Student: The target is an EthD domain-containing protein from Actinomycetes, and the site is a mostly helical patch with adjoining loops and part of a strand.

The target sequence is: MAEAADHYLWLVQLDIPEELEAEFNHIYDTEHAPAIAKVPGVIEVQRYVLETPVAGMQKYATTYRVTSPDLPQTPAWIAASAKGQWKTKISPHVVNARLSMFRAMP

The binder, a nanobody, starts as: ELQLVESGGGLVQAGGSLTVSCAASGRTLSSYPMGWSRQAPGKERELVAVITASGSALYADTVKGRFTISRDNAKNTLYLQMNSLKPEDTAMYYCAAIFFGGGYDFYWGQGTQVTVSG

How do they meet?

Tutor: The binder's CDR2 loop lies along the target from Asp70 to Pro75, and its framework Leu47 rests on target Pro75 and Ile78. CDR3 also covers Ile78 and reaches the target's Trp86 and Leu99. All structures and binding outcomes here are computed, not measured. Numbering runs sequentially along each chain, without an antibody scheme. Each variant is made from, and compared with, the best design so far, called the reference.

Student: What does Leu58Met do in CDR2?

Tutor: It ranks lower. Leu58 sits against the target's Asp70, Gln73 and Thr74, whereas the methionine variant cannot be placed reliably on the target. Both residues are hydrophobic, so leucine's branched, less flexible shape may be what matters.

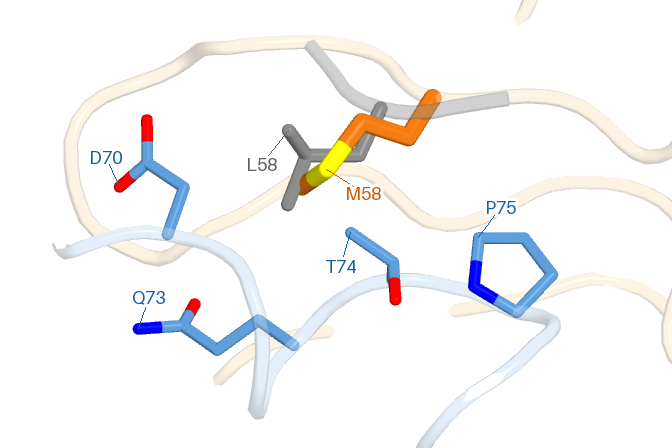
Leu58Met, with the old side chain gray, the new one orange, and target Asp70, Gln73, Thr74 and Pro75 blue. Throughout, dashed lines are the polar contacts of just the one model drawn; the description keeps to bonds found in a majority of the models.

Student: And Tyr104Gln, in CDR3?

Tutor: The predicted effect is negative. Tyr104 hydrogen-bonds to the backbone of target Pro72 and lies against Trp77, Ile78 and Ser81. With glutamine, the binding arrangement becomes uncertain. It can form hydrogen bonds too, but probably lacks the reach and broad surface this helical patch needs.

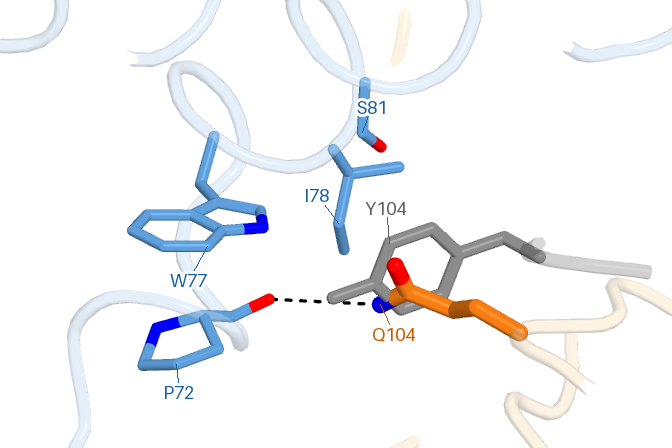
Tyr104Gln beside target Pro72, Trp77, Ile78 and Ser81.

Student: How does Thr52Pro in CDR2 fare?

Tutor: It is computed to be unfavorable. Thr52 leans on target Gln73, and the proline variant yields no dependable complex to compare. Proline removes a backbone NH and restricts the chain, which could distort the loop.

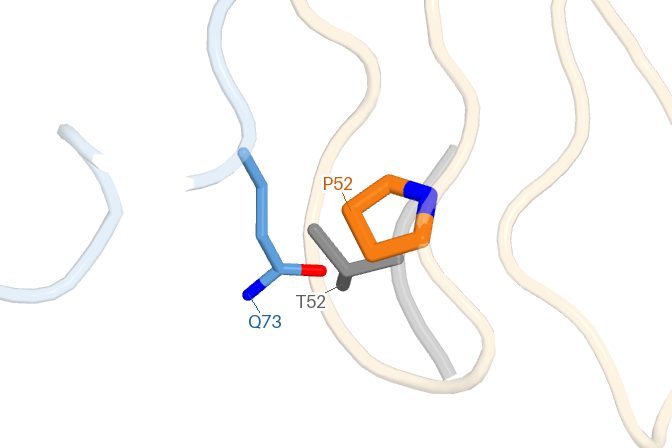
Thr52Pro next to target Gln73.

Student: What about Pro33Ile in CDR1?

Tutor: This variant ranks lower than the reference. Pro33 only grazes target Gln73, and with isoleucine the binder's position is unresolved, so the contacts offer no explanation.

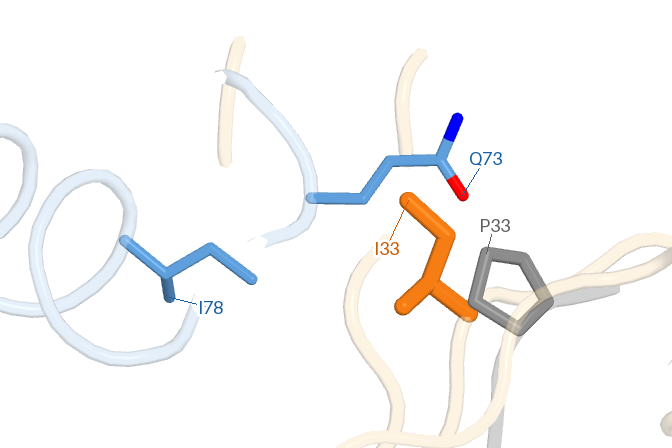
Pro33Ile with target Gln73 and Ile78.

Student: What happens with Gly103Pro in CDR3?

Tutor: The modelled interaction gets weaker. Gly103 makes little contact with the target's Trp86 and Ser91, and the variant has no trustworthy placement. Glycine may allow a backbone shape that proline cannot adopt.

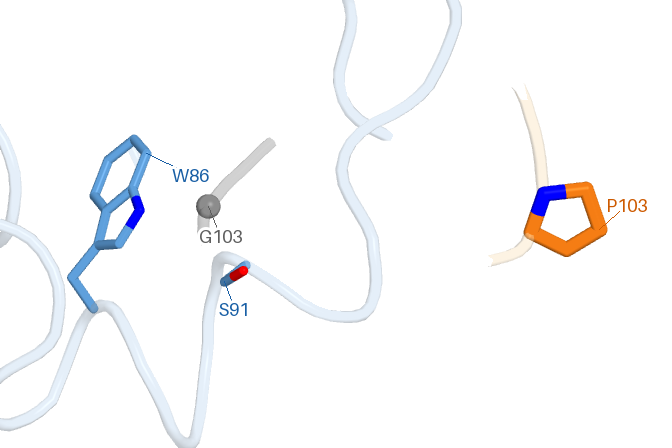
Gly103Pro laid onto the earlier design's pose, near target Trp86 and Ser91.

Student: And Ser56Lys, in CDR2?

Tutor: It ranks far higher and becomes the reference. Serine hardly reaches Asp70, on a target loop, while lysine lies against it and forms a salt bridge. The longer side chain brings a positive charge to the carboxylate, which likely accounts for the gain.

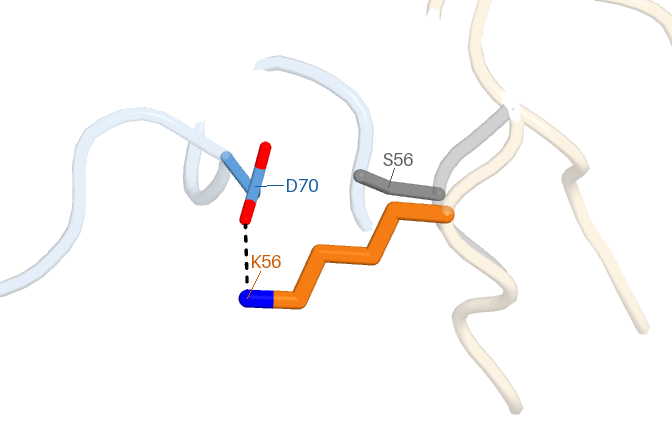
Ser56Lys beside target Asp70.

Student: With Lys56 in place, what does Gly102Gln do in CDR3?

Tutor: The ranking is essentially unchanged, so glycine stays. In this reference, Gly102 only brushes the target's Trp86, Ser91, Val94 and Ala97. Glutamine settles against Val94 and Ala97, and binder Phe100 picks up target Ile78, yet the extra contact brings no clear predicted benefit.

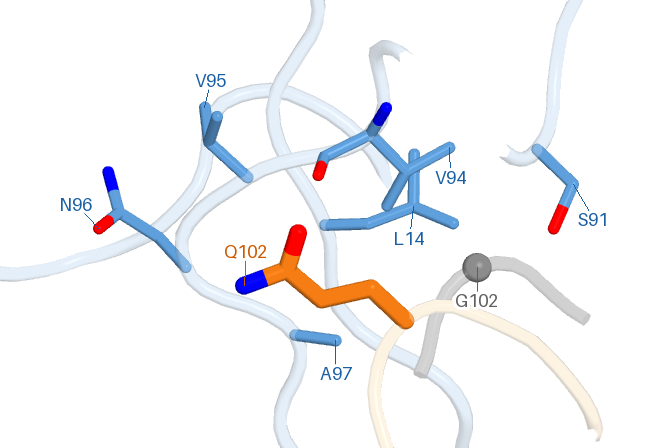
Gly102Gln among target residues including Ser91, Val94 and Ala97.

Student: How about Thr52Leu?

Tutor: Its predicted effect is negative. Both threonine and leucine rest on target Gln73, so the contacts don't reveal why. Taken with the proline result, it suggests that a small polar residue suits this part of CDR2.

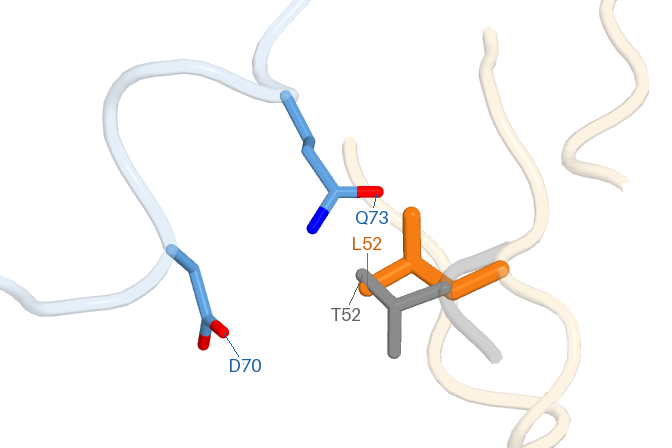
Thr52Leu with target Asp70 and Gln73.

Student: What comes of Gly101Arg in CDR3?

Tutor: The modelled interaction gets stronger, and Arg101 joins Lys56 in the reference. Glycine has only marginal contact with target Ala97 and Leu99, and arginine is just as marginal at Ser91. No new bond explains the gain; an effect on loop shape or overall charge is only a possibility.

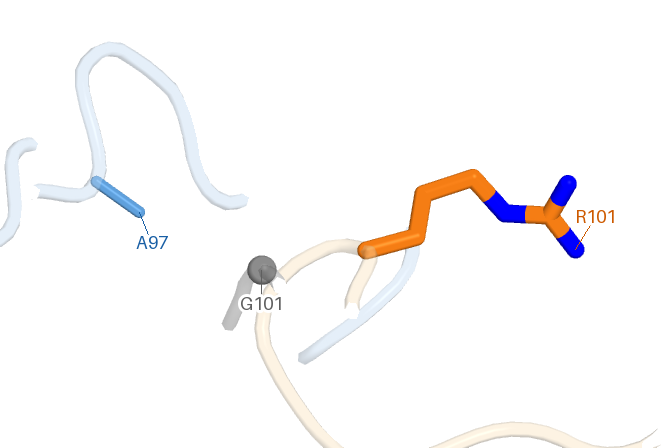
Gly101Arg near target Ala97.

Student: And Gly102Tyr, next to that arginine?

Tutor: That ranks lower. In the current reference, the backbone of Gly102 hydrogen-bonds to target Trp86. Tyrosine loses this bond and rests on Ala97. Its CDR3 neighbours shift too: Phe100 trades target Leu99 for Gln73, Phe106 leaves target Ile78, and Tyr104 gains packing and a hydrogen bond with target Trp77. The ring seems to force a rearrangement that costs more than it returns.

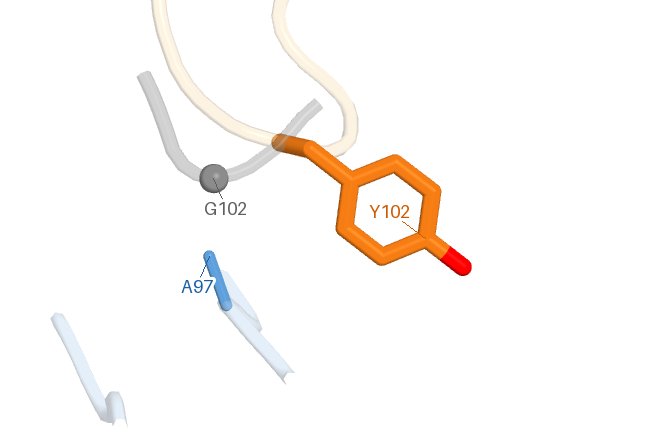
Gly102Tyr near target Ala97, with the old binder laid onto the new pose.

Student: What is the effect of Tyr104Asp?

Tutor: It is computed to be strongly unfavorable. Aspartate still touches target Ile78 and makes a hydrogen bond to Ser81, but the bond to the Pro72 backbone is gone. Placing a charge beside hydrophobic Ile78 probably adds a penalty, because a carboxylate gives up its water reluctantly.

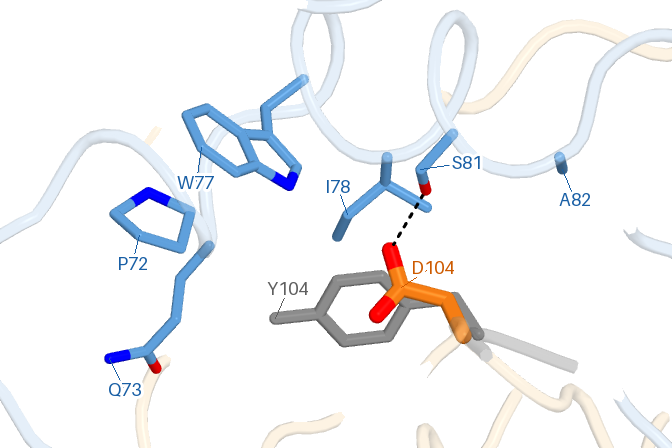
Tyr104Asp among target residues including Pro72, Ile78 and Ser81.

Student: What does Pro33Ile do on the present reference?

Tutor: Here the predicted effect is positive, and Ile33 is carried forward. Proline has no consistent target contact in this reference, while isoleucine fits against target Gln73, plausibly extending the interface. The same mutation ranks lower without Lys56 and Arg101, so its value depends on the rest of the binder.

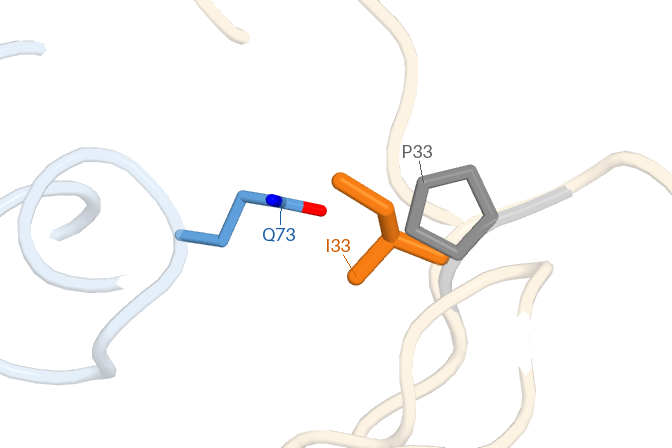
Pro33Ile beside target Gln73.

Student: How does Phe100Val in CDR3 compare?

Tutor: The modelled interaction gets much weaker. Phe100 lies against Leu99 on the target's strand, and valine scarcely reaches it. Though hydrophobic, valine appears too short for the gap.

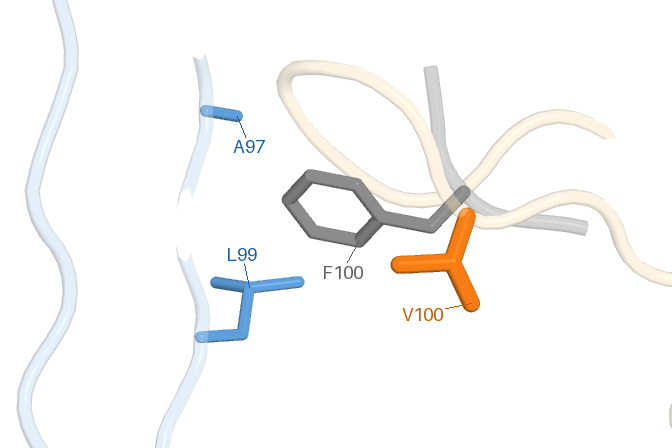
Phe100Val with target Ala97 and Leu99.

Student: And Gly102Asn?

Tutor: It ranks far lower. Asparagine contacts target Val94 and hydrogen-bonds to its backbone, but glycine's backbone bond to target Trp86 is lost. A hydrogen bond in a new place apparently cannot stand in for that one.

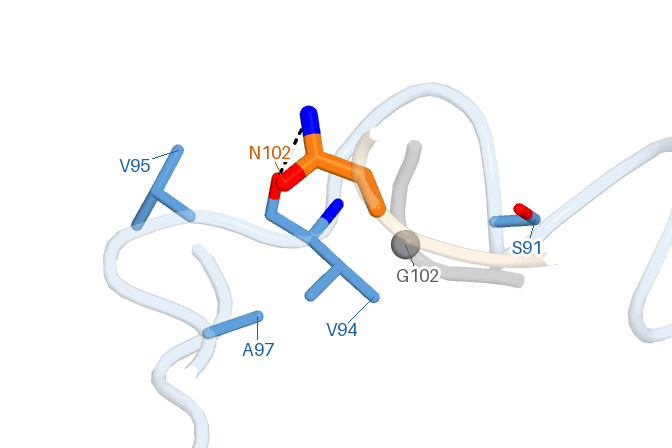
Gly102Asn near target Ser91, Val94, Val95 and Ala97.

Student: Where does Tyr104Ile rank?

Tutor: Lower than the reference. Isoleucine keeps the contact with target Ile78 and adds Ala82, but has no hydroxyl to offer the Pro72 backbone. Its hydrophobic character may explain why it costs less than aspartate, while tyrosine supplies both the packing and that bond.

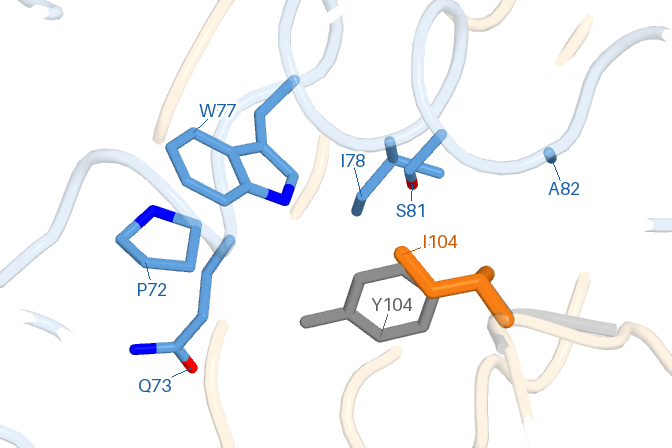
Tyr104Ile among target residues including Pro72, Ile78 and Ala82.

Student: What happens with Gly102Phe?

Tutor: The predicted effect is strongly negative. The ring reaches the target's Val12, Leu14, Tyr28, Trp86 and Val94, which looks attractive, but the backbone bond to Trp86 disappears. Tyrosine, asparagine and phenylalanine all lose that bond and rank lower, whereas glutamine ties with a reference that lacks it already. The bond may therefore matter more than added packing.

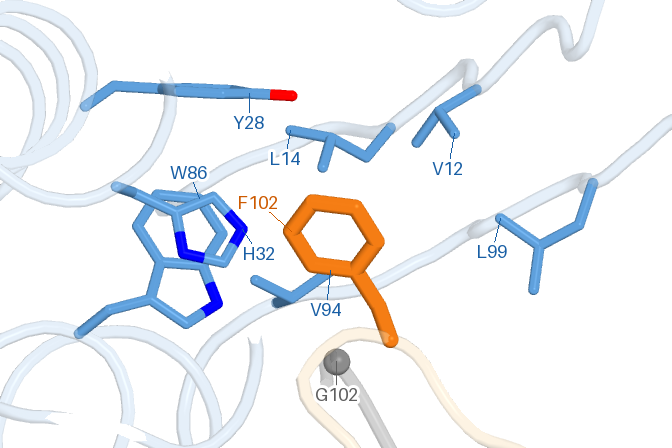
Gly102Phe among target residues including Val12, Leu14, Tyr28, Trp86 and Val94.

Student: And Phe100Met?

Tutor: That mutation is computed to be highly unfavorable. Methionine contacts target Leu99, as phenylalanine does, but binder Asp105 loses its salt bridge with target Lys87. Together with valine, this suggests that reach is only part of the requirement, and that the rigid ring also helps position CDR3.

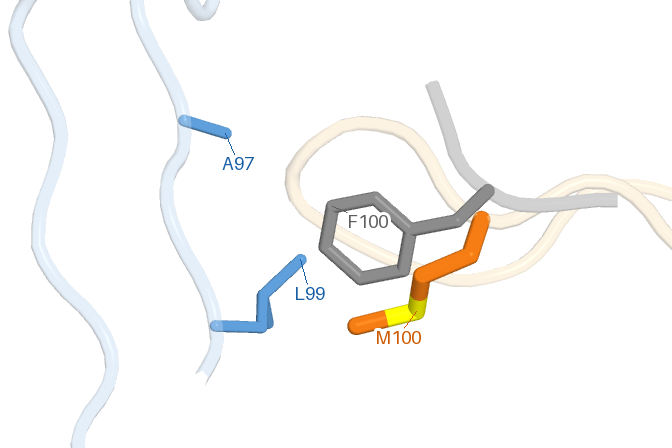
Phe100Met beside target Ala97 and Leu99.

Student: Which design ranks highest overall?

Tutor: The Pro33Ile/Ser56Lys/Gly101Arg variant. It ranks far higher than the start, and its interface is predicted with confidence.

Its sequence is: ELQLVESGGGLVQAGGSLTVSCAASGRTLSSYIMGWSRQAPGKERELVAVITASGKALYADTVKGRFTISRDNAKNTLYLQMNSLKPEDTAMYYCAAIFFRGGYDFYWGQGTQVTVSG

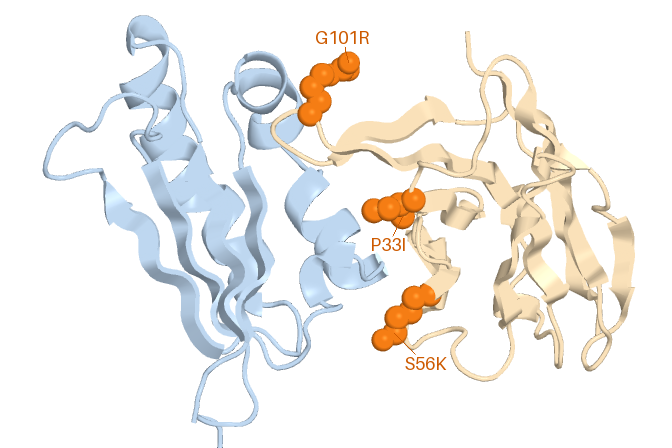
The whole final complex, with the target pale blue, the binder pale orange, and the side chains that differ from the start as orange spheres.

Student: So what does this target want from a binder?

Tutor: The predictions favor a hydrophobic centre with complementary charges around it. Binder Leu47, Val50, Ile98 and Phe106 together cover the target's helical Pro75, Ile78 and Ala82, although no variant tests those positions. Binder Lys56 pairs with target Asp70 and gives the largest predicted gain, while binder Asp105 pairs with target Lys87.

In CDR3, they favor an aromatic ring at 100 against target Leu99, glycine at 102 with its backbone bonded to target Trp86, and tyrosine at 104 to span target Ile78 and the Pro72 backbone. Arginine is preferred to glycine at 101, for unclear reasons. Around target Gln73, they favor the binder's small Thr52 and branched Leu58, plus Ile33 once Lys56 and Arg101 are present.

They disfavor proline at binder positions 52 and 103, leucine at 52, methionine at 58, and giving up the rings at 100 and 104. Side chains at 102 that gain contact at the expense of the backbone hydrogen bond are also predicted to be a poor trade.